# Side-chain replacements in a minibinder against a Bifidobacterium phosphoribosyl transferase

The starting design is a 76-residue minibinder that lays two helices against an arginine-rich face of a Bifidobacterium phosphoribosyl transferase.

Target sequence: MDDDGDAGDGGFPRTSAAAGRRIMRSVLGAVLNAVLPRGCAGCDMPDMVLCPSCEAGFYCLRRYALEGEAAGFGYACAAYQGTARQAILAWKDHGDEECTRAFAQALAVLALRVGAEQAVRGRELLLVPAPSSRRSVRHRGRWHMLPLARRLARLLRERGINAHAAPVLTMRGVARKSVEMRGSSQRAGRVGGHIVMRRGANVEGSLVMLIDDIVTTGSTMRQCVGALRNGGAGVLTALALAQAGVSQTQPPTRSQMRRRPSCG

Starting binder sequence: MSMSPGDRLDYVEDKIDEFSIALEEFLDDVKEFIKLAKKFDASTDGEDREILSSKLEEVANDISLDVKLMIKNSKF

This is the structural model for those sequences.
Amino acid sequence: MDDDGDAGDGGFPRTSAAAGRRIMRSVLGAVLNAVLPRGCAGCDMPDMVLCPSCEAGFYCLRRYALEGEAAGFGYACAAYQGTARQAILAWKDHGDEECTRAFAQALAVLALRVGAEQAVRGRELLLVPAPSSRRSVRHRGRWHMLPLARRLARLLRERGINAHAAPVLTMRGVARKSVEMRGSSQRAGRVGGHIVMRRGANVEGSLVMLIDDIVTTGSTMRQCVGALRNGGAGVLTALALAQAGVSQTQPPTRSQMRRRPSCG
Amino acid sequence: MSMSPGDRLDYVEDKIDEFSIALEEFLDDVKEFIKLAKKFDASTDGEDREILSSKLEEVANDISLDVKLMIKNSKF
């Protein structure tokens, strides 16, 4: 179980001092949630799910290469740092509908800014969420990308674009370690899976836009593009909420964050 | 915060889709388990059997989690 803040009550073990500390931390979290509601996902400002200042940070246009060649680009709403990073992590952790709606709105604006309306030319547009690790989805108990893509599709339809969410990709297989991969991490022990079409999915001749939450190296997005093109789809572009950059030796603390309308 | 008719429809469709996806994953994982089990039964190479045994364990764990997801998404 990762650190996504599932503070739900799973029972009270009656064991060692180490278990007692985990229980105490869990109980304290639950008490604080009951007495002190969670604040803004980005900055913890009270009485808000996502305050206007943190939301505004997702209206920057950032471009990233999808392939080693200069053939294709993806776009992101924000740099993955500061309050944007905190907001995405909180959203993945809690799944607040207001955050999903705000993020879908930011992606809709990004899609329009990069020319999606013109590129679609009245054809159906499939919004394909990048698959999350199946272990991550199973452990969180939900797939946050699905509601995001669905709300984005509805927002684009309100603008006259015939858009629909199409969860046609999945991640399969975990290869055993190889010599090359042993140089990266022994704790992982395995390479990430392969991205493939779900059984029965058909994207032949379809127009597709990829959607993801966080892009780092772009490797996941490039695999998605490959799978979709092999399936006969035309991939317009790929959108993400945030792009991780070359940046920081340490994440900034709350007190070090400045409130500036900055794109990065 | 107001909830529009579109928001209510989206919520229902999300739940149906998440259940459907979990069911498809479950069925795929069961098929993968059976396929790996047949390969394990046919294999005589110790190294191959070690690899297949590890994969079988991972798929079995995935099946258990798929069931948990289906149960979760069968409720409002």
């Amino acid at each position: 179980m990762d650190d996504d803040g599932d503070a739900g009550d799973g029972g009270f073990p009656r064991t060692s001092a180490a278990a007692g500390r985990r229980i105490m931390r869990s109980v304290l979290g639950a008490v604080l949630n009951a007495v002190l509601p969670r604040g803004c996902a980005g900055c913890d400002m009270p009485d808000m799910v996502l305050c206007p200042s943190c939301e505004a940070g997702f209206y920057c246009l950032r471009r990233y290469a999808l392939e080693g060649e200069a053939a294709g680009f993806g776009y992101a709403c924000a740099a993955y740092q500061g309050t944007a990073r905190q907001a995405i992590l909180a959203w993945k952790d809690h799944g607040d509908e207001e955050c999903t709606r705000a993020f879908a709105q930011a992606l809709a604006v990004l899609a329009l800014r990069v020319g999606a309306e013109q590129a679609v030319r009245g054809r159906e547009l499939l919004l394909v969420p990048a698959p999350s690790s199946r272990r991550s989805v199973r452990h969180r108990g939900r797939w946050h990308m699905l509601p995001l893509a669905r709300r984005l599709a509805r927002l684009l339809r309100e603008r006259g674009i015939n858009a629909h969410a199409a969860p046609v990709l999945t991640m399969r297989g975990v290869a055993r370690k190889s010599v090359e991969m042993r140089g990266s991490s022994q704790r992982a022990g395995r390479v990430g899976g392969h991205i493939v079409m779900r059984r029965g999915a058909n994207v032949e001749g379809s127009l597709v836009m990829l959607i993801d939450d966080i892009v780092t190296t772009g490797s996941t997005m490039r695999q998605c593009v490959g799978a979709l093109r092999n399936g006969g789809a035309g991939v317009l572009t790929a959108l993400a909420l945030a792009q991780a950059g070359v940046s920081q030796t340490q994440p900034p603390t709350r007190s070090q964050m400045r409130r500036r309308p900055s794109c990065g | 915060m107001s909830m529009s008719p579109g928001d209510r429809l989206d919520y229902v469709e999300d739940k149906i889709d998440e259940f459907s996806i979990a069911l498809e994953e479950f069925l795929d994982d069961v098929k993968e388990f059976i396929k790996l089990a047949k390969k394990f039964d046919a294999s005589t190479d110790g190294e191959d059997r070690e690899i297949l045994s590890s994969k079988l364990e991972e798929v079995a764990n995935d099946i258990s989690l798929d069931v948990k997801l289906m149960i979760k998404n069968s409720k409002f």

On the binder's first helix, Asp7, Asp10, Glu13, Asp14 and Asp17 form salt bridges with a target cluster of Arg150, Arg151 and Arg154. Binder Glu18 and Ile21 meet target Trp143, while Glu25, Asp28 and Asp29 pair with further target arginines. The second helix covers target Arg138 and Gly141.

All structures and binding outcomes here are computed by a model, with none measured. Each variant is compared with the parent sequence, meaning the best design up to that point.

## Leucine 27 to glutamate

Binder Leu27, on the first helix, has no stable contact with the target. With glutamate in its place, the variant comes out ahead in the prediction and becomes the parent sequence.

Glu27 forms a salt bridge with target Arg199, and the binder shifts, gaining contacts with target Arg142, Pro167 and Arg198 while losing one with Val137. The added charge pair probably accounts for the gain, perhaps helped by the new seating.

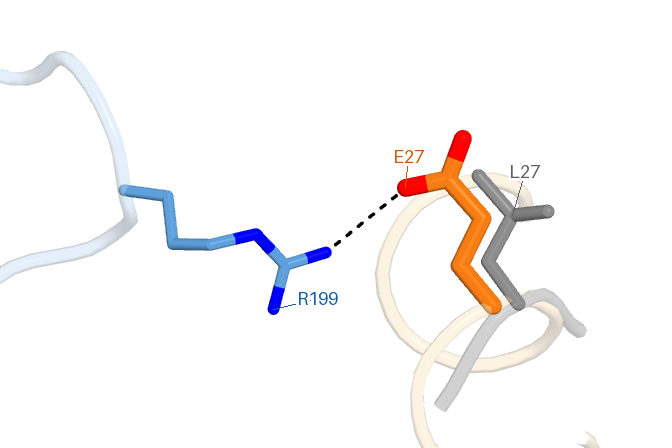
Leucine 27 to glutamate near target Arg199, with the old binder laid onto the new pose, the old side chain gray, the new one orange and the target blue. Throughout, dashed lines are the polar contacts of just the one model drawn; the discussion ignores those that don't recur across predictions.

## Glutamate 18 to glycine

In the first helix, binder Glu18 rests against target Arg142 and Trp143 and hydrogen-bonds to the Trp143 backbone. The glycine variant is expected to be a weaker binder and is set aside.

Gly18 only grazes target Leu146, and nearby binder residues lose contacts with target Pro167 and Arg198. Glycine offers no side chain for packing and tends to loosen helices, either of which could explain the loss.

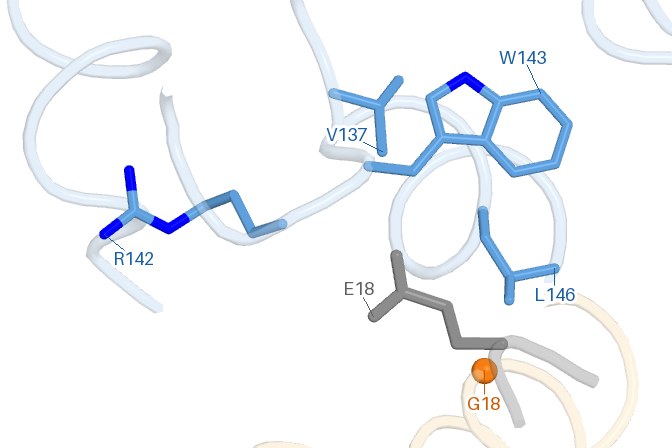
Glutamate 18 to glycine, with target Val137, Arg142, Trp143 and Leu146.

## Leucine 69 to tyrosine

Tyrosine replaces binder Leu69, which lies against target Arg138 and Gly141 from the second helix. The predicted effect is negative, so leucine stays.

Tyr69 meets target Val137 and Gly141, but the binder moves. Its Lys72 loses a hydrogen bond to the Gly141 backbone, and its Lys31 approaches the like charge of target Arg199. The ring may be too bulky to fit without displacing the binder.

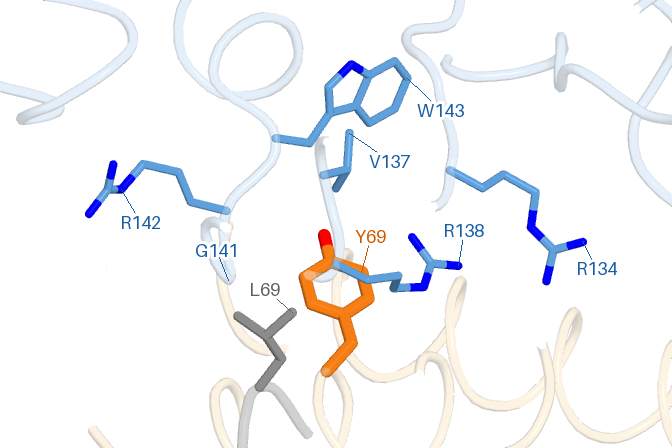
Leucine 69 to tyrosine, with target residues including Val137, Arg138 and Gly141.

## Aspartate 17 to proline

Binder Asp17 forms a salt bridge with target Arg150 and touches Pro167. With proline there, the design is far less likely to bind, by the model, and the parent sequence stands.

The model cannot place this variant reliably. Proline removes the charge and a backbone hydrogen-bond donor in the middle of the first helix, so both pairing and helix shape may suffer.

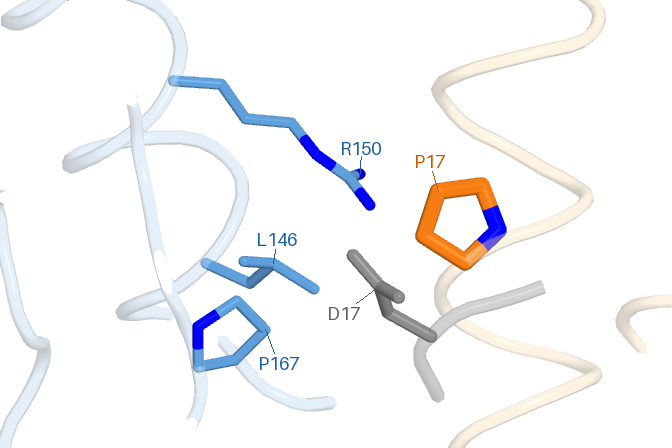
Aspartate 17 to proline, with target Leu146, Arg150 and Pro167.

## Isoleucine 21 to tryptophan and lysine 72 to threonine

This variant puts tryptophan at binder Ile21, which nestles against target Trp143 and Arg198, and threonine at binder Lys72, which hydrogen-bonds to the backbone of target Gly141. It comes out far behind in the prediction, and neither replacement is kept.

No dependable arrangement of the complex emerges. Tryptophan may crowd its site and threonine may be too short to reach the backbone, but their effects cannot be separated.

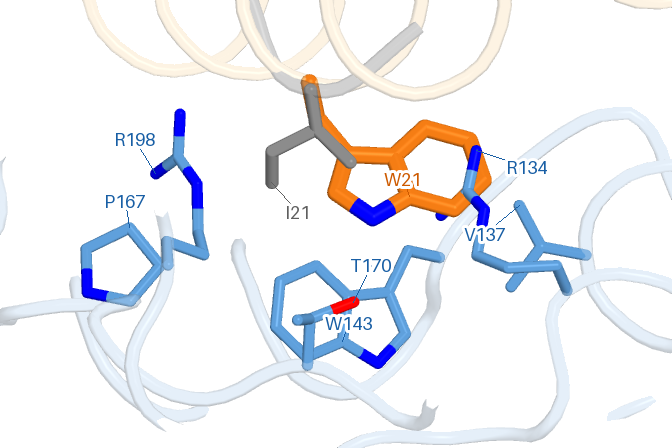
Isoleucine 21 to tryptophan, laid onto the earlier design's pose, with target residues including Trp143, Pro167 and Arg198.

## Aspartate 28 to lysine and aspartate 62 to threonine

Binder Asp28 pairs with target Arg199, and binder Asp62, on the second helix, lies against and pairs with target Arg138. Changing them to lysine and threonine, respectively, has a strongly negative predicted effect, and both aspartates stay.

The binding geometry is left uncertain. Reversing one charge and removing another plausibly works against such a positive surface, though either replacement could dominate.

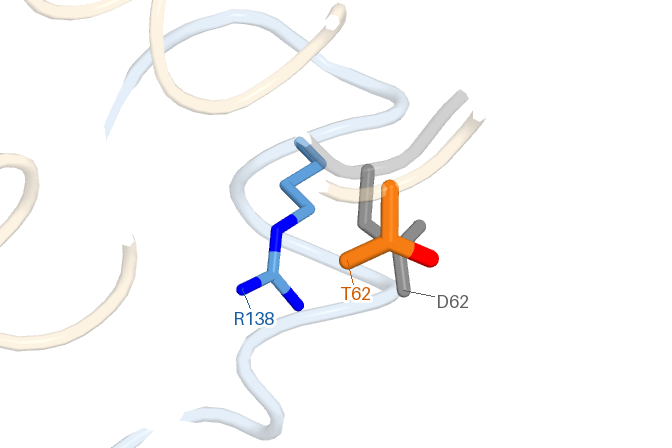
Aspartate 62 to threonine, with target Arg138.

## Aspartate 17 to phenylalanine

Phenylalanine takes the place of binder Asp17, the partner of target Arg150 and neighbor of Pro167. The variant is expected to be a much weaker binder and is dropped.

Its position on the target is unresolved. Phenylalanine suits a helix far better than proline does, so the two results together suggest that the small, acidic side chain itself matters here.

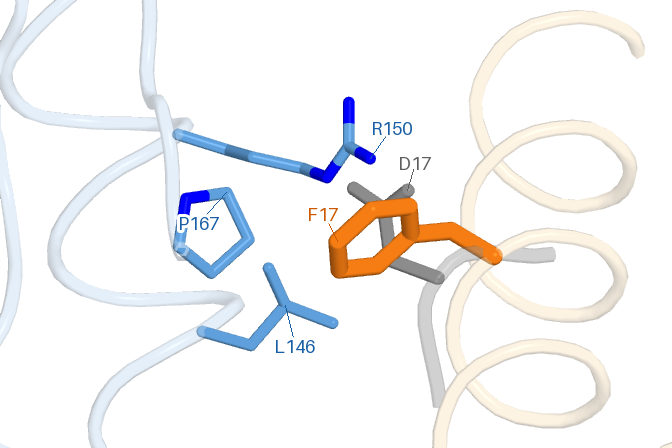
Aspartate 17 to phenylalanine, with target Leu146, Arg150 and Pro167.

## Aspartate 45 to leucine

Binder Asp45 sits in the loop between the helices, without a lasting target contact in this parent sequence. Leucine leaves the prediction about level and is not adopted.

Leu45 finds no regular partner either, which probably explains why such different chemistry matters so little.

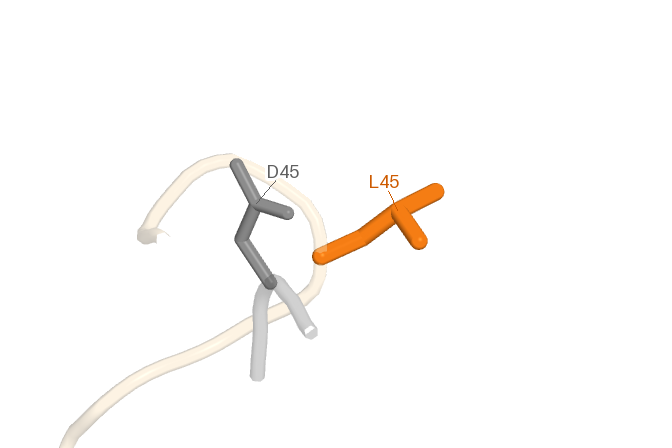
Aspartate 45 to leucine, with the old binder laid onto the new pose and no target residue close enough to draw.

## Aspartate 62 to glutamate

Glutamate lengthens binder Asp62, the salt-bridge partner of target Arg138, by one methylene group while keeping its charge. By the model, this variant is less likely to bind, and aspartate remains.

There is no trustworthy pose from which to read new contacts. Since the charge is unchanged, side-chain length or geometry seems to matter at this position.

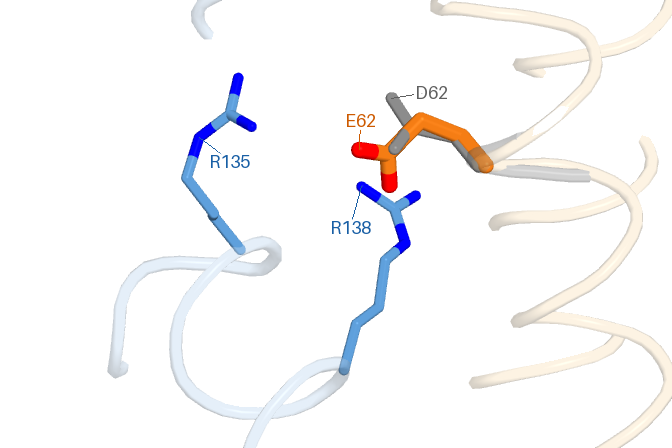
Aspartate 62 to glutamate, laid onto the earlier design's pose, with target Arg135 and Arg138.

## Glycine 6 to glutamate and lysine 55 to asparagine

Binder Gly6, early in the first helix, only brushes target Arg154, and binder Lys55, in the second, skims target Val179. With glutamate at 6 and asparagine at 55, the variant comes out far ahead in the prediction. Both replacements enter the parent sequence.

Glu6 lies along Arg154, while Asn55 rests on target Arg176 and hydrogen-bonds to the backbone of target Lys177. Binder Glu24 also engages target Arg172 and Arg198, and binder Glu47 reaches target Arg182. Removing a lysine beside this basic loop may let it settle closer, and replacing glycine may steady the helix, but neither replacement is tested alone.

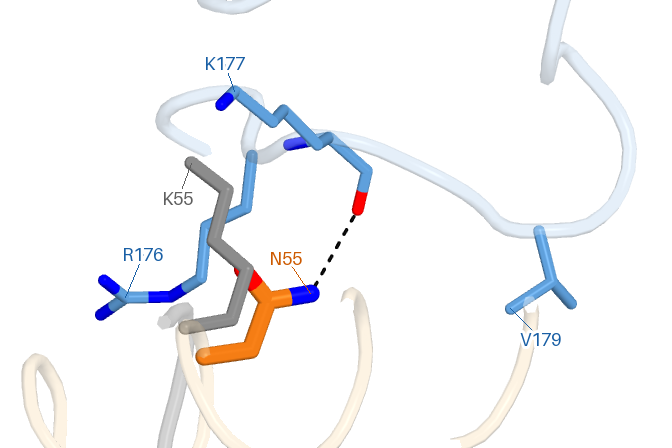
Lysine 55 to asparagine, with target Arg176, Lys177 and Val179.

## Glutamate 6 to asparagine and glutamate 18 to leucine

Asparagine replaces binder Glu6, which leans on target Arg154. Leucine replaces binder Glu18, which touches target Trp143 and Leu146 and hydrogen-bonds to the Trp143 backbone. Predicted binding is essentially unchanged, and the parent sequence is retained.

Asn6 still contacts Arg154, while Leu18 makes only light contact with Trp143 and Leu146. Unless opposing effects cancel, neither charge is essential. The earlier cost of glycine at 18 therefore looks more like lost bulk or helix stability than a lost hydrogen bond.

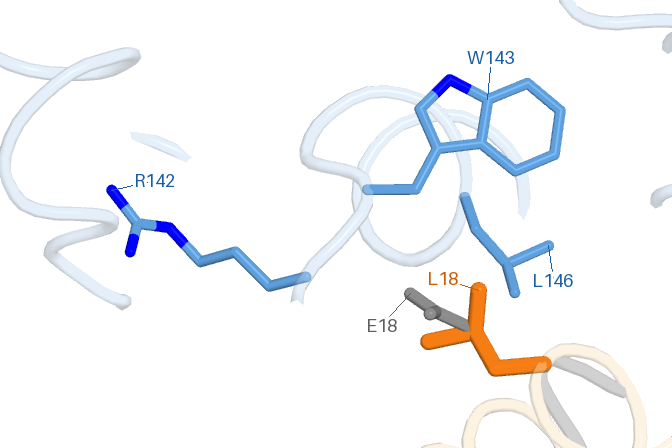
Glutamate 18 to leucine, with target Arg142, Trp143 and Leu146.

## Isoleucine 51 to lysine and aspartate 62 to serine

On the second helix, binder Ile51 fits against target Lys177, Val179 and Arg182, and binder Asp62 now pairs with target Arg138 and Arg176. Lysine at 51 with serine at 62 is expected to give a far weaker binder, so neither is carried forward.

The model settles on no convincing complex. Lysine would bring positive charge to a basic loop and serine would give up salt bridges, so both may contribute.

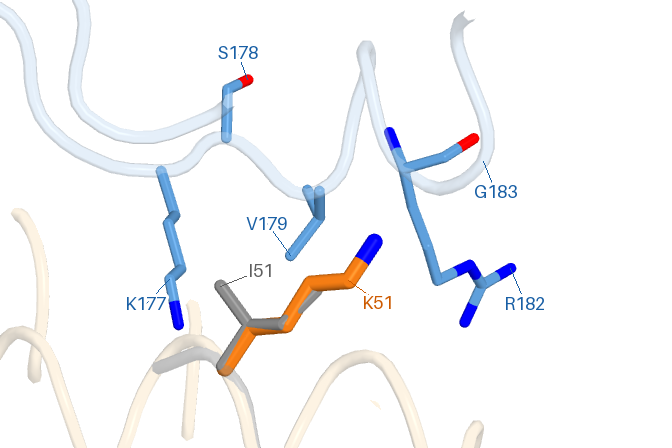
Isoleucine 51 to lysine, laid onto the earlier design's pose, with target residues including Lys177, Val179 and Arg182.

## Glutamate 27 to asparagine and aspartate 28 to glutamine

Binder Glu27 pairs with target Arg199, and binder Asp28 with target Arg172 and Arg199. Exchanging them for asparagine and glutamine puts the variant behind in the prediction, and the acids stay.

Asn27 has no persistent contact, while Gln28 hydrogen-bonds to Arg172. Contacts also rearrange elsewhere along the first helix. Neutral amides appear to be poor substitutes for charge here, although the share of each position is unknown.

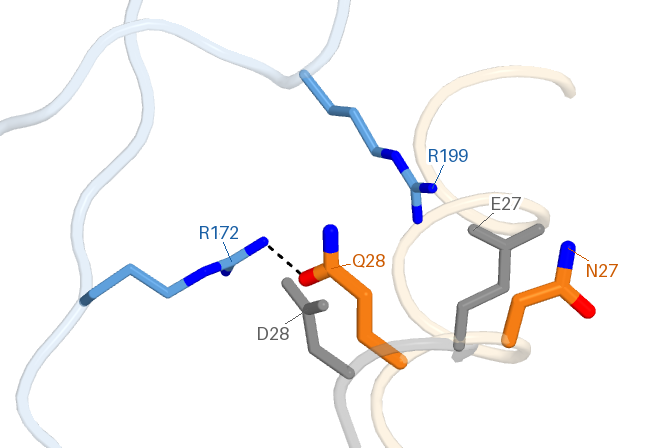
Glutamate 27 to asparagine and aspartate 28 to glutamine, with target Arg172 and Arg199.

## Glutamate 25 to phenylalanine

Phenylalanine replaces binder Glu25, a first-helix residue that forms salt bridges with target Arg134 and Arg138 and a hydrogen bond with Thr170. The predicted effect is strongly positive, and this variant becomes the parent sequence.

Phe25 gives up those polar bonds and lies against target Arg134 and Val137. Elsewhere, the binder gains contacts with target Leu146, Arg154 and Ser178. The valine and the arginine's hydrocarbon stem probably form a patch better served by a ring than by an acid, which must shed water to sit there.

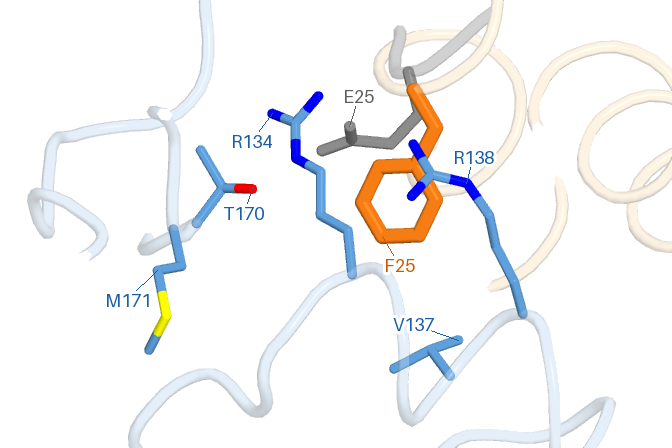
Glutamate 25 to phenylalanine, with target Arg134, Val137, Arg138, Thr170 and Met171.

## Aspartate 10 to lysine and aspartate 62 to glutamate

Binder Asp10 touches target Arg150 and pairs with Arg154, while binder Asp62 pairs with target Arg138. With lysine at 10 and glutamate at 62, the design is less likely to bind, by the model, and is not kept.

Lys10 lies against target Arg150 and Arg151, close to the latter's positive charge. Glu62 forms salt bridges with target Arg138 and Arg176. Repulsion at position 10 is a plausible cause, but glutamate at 62 is unfavorable alone in an earlier parent sequence and may contribute despite its contacts.

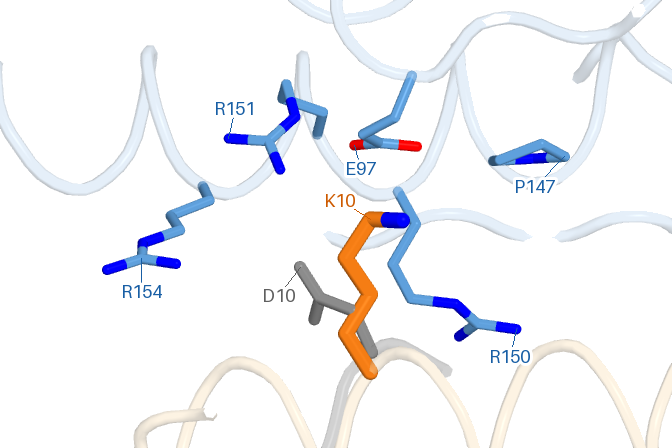
Aspartate 10 to lysine, with target residues including Arg150, Arg151 and Arg154.

## Glutamate 18 to methionine and phenylalanine 25 to tryptophan

Methionine replaces binder Glu18, which contacts target Arg142, Leu146 and the Trp143 backbone. Tryptophan replaces binder Phe25, which covers target Arg134 and Val137. The variant comes out about even in the prediction, leaving the parent sequence in place.

Met18 lightly touches target Val137, Trp143 and Leu146. Trp25 keeps the phenylalanine's partners, reaches target Arg138 and hydrogen-bonds to Thr170. Either ring seems acceptable at 25, though a gain at one position could mask a loss at the other.

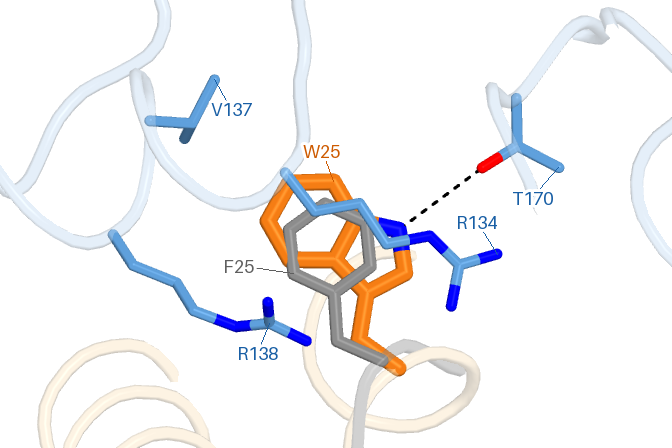
Phenylalanine 25 to tryptophan, with target Arg134, Val137, Arg138 and Thr170.

## The resulting design and what the predictions favor

The best design combines glycine 6 to glutamate, glutamate 25 to phenylalanine, leucine 27 to glutamate and lysine 55 to asparagine. It is expected to be a far stronger binder than the starting design, and its interface is modelled with confidence.

Final binder sequence: MSMSPEDRLDYVEDKIDEFSIALEFFEDDVKEFIKLAKKFDASTDGEDREILSSNLEEVANDISLDVKLMIKNSKF

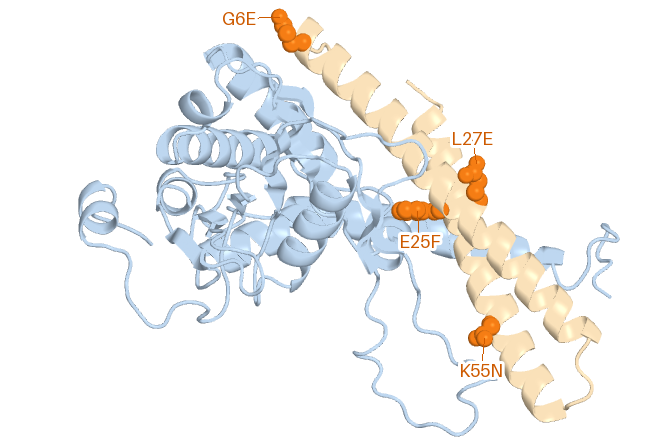
The whole final complex, with the target pale blue, the binder pale orange and the side chains that differ from the start as orange spheres.

The predictions favor an acidic binder face matched to the target's arginines. Single replacements support Asp17 against target Arg150, Glu27 against target Arg199 and Asp62 against target Arg138, where aspartate is preferred even to glutamate. Binder Asp10 and Asp28 also look worth keeping, though that evidence comes from paired replacements.

Among those charges, the model favors an aromatic ring at binder position 25, over target Arg134 and Val137, and leucine over tyrosine at 69. Paired variants are consistent with keeping compact hydrophobic side chains at binder positions 21 and 51, and a neutral hydrogen-bonding one at 55, beside the target loop from Arg176 to Arg182. Binder positions 6, 18 and 45 appear more tolerant.

The predictions argue against glycine at 18, proline or phenylalanine at 17, and neutralizing 27 and 28 together. New lysines facing the target's basic patches also look unfavorable, since every variant with one falls behind, though always alongside a replacement of binder Asp62.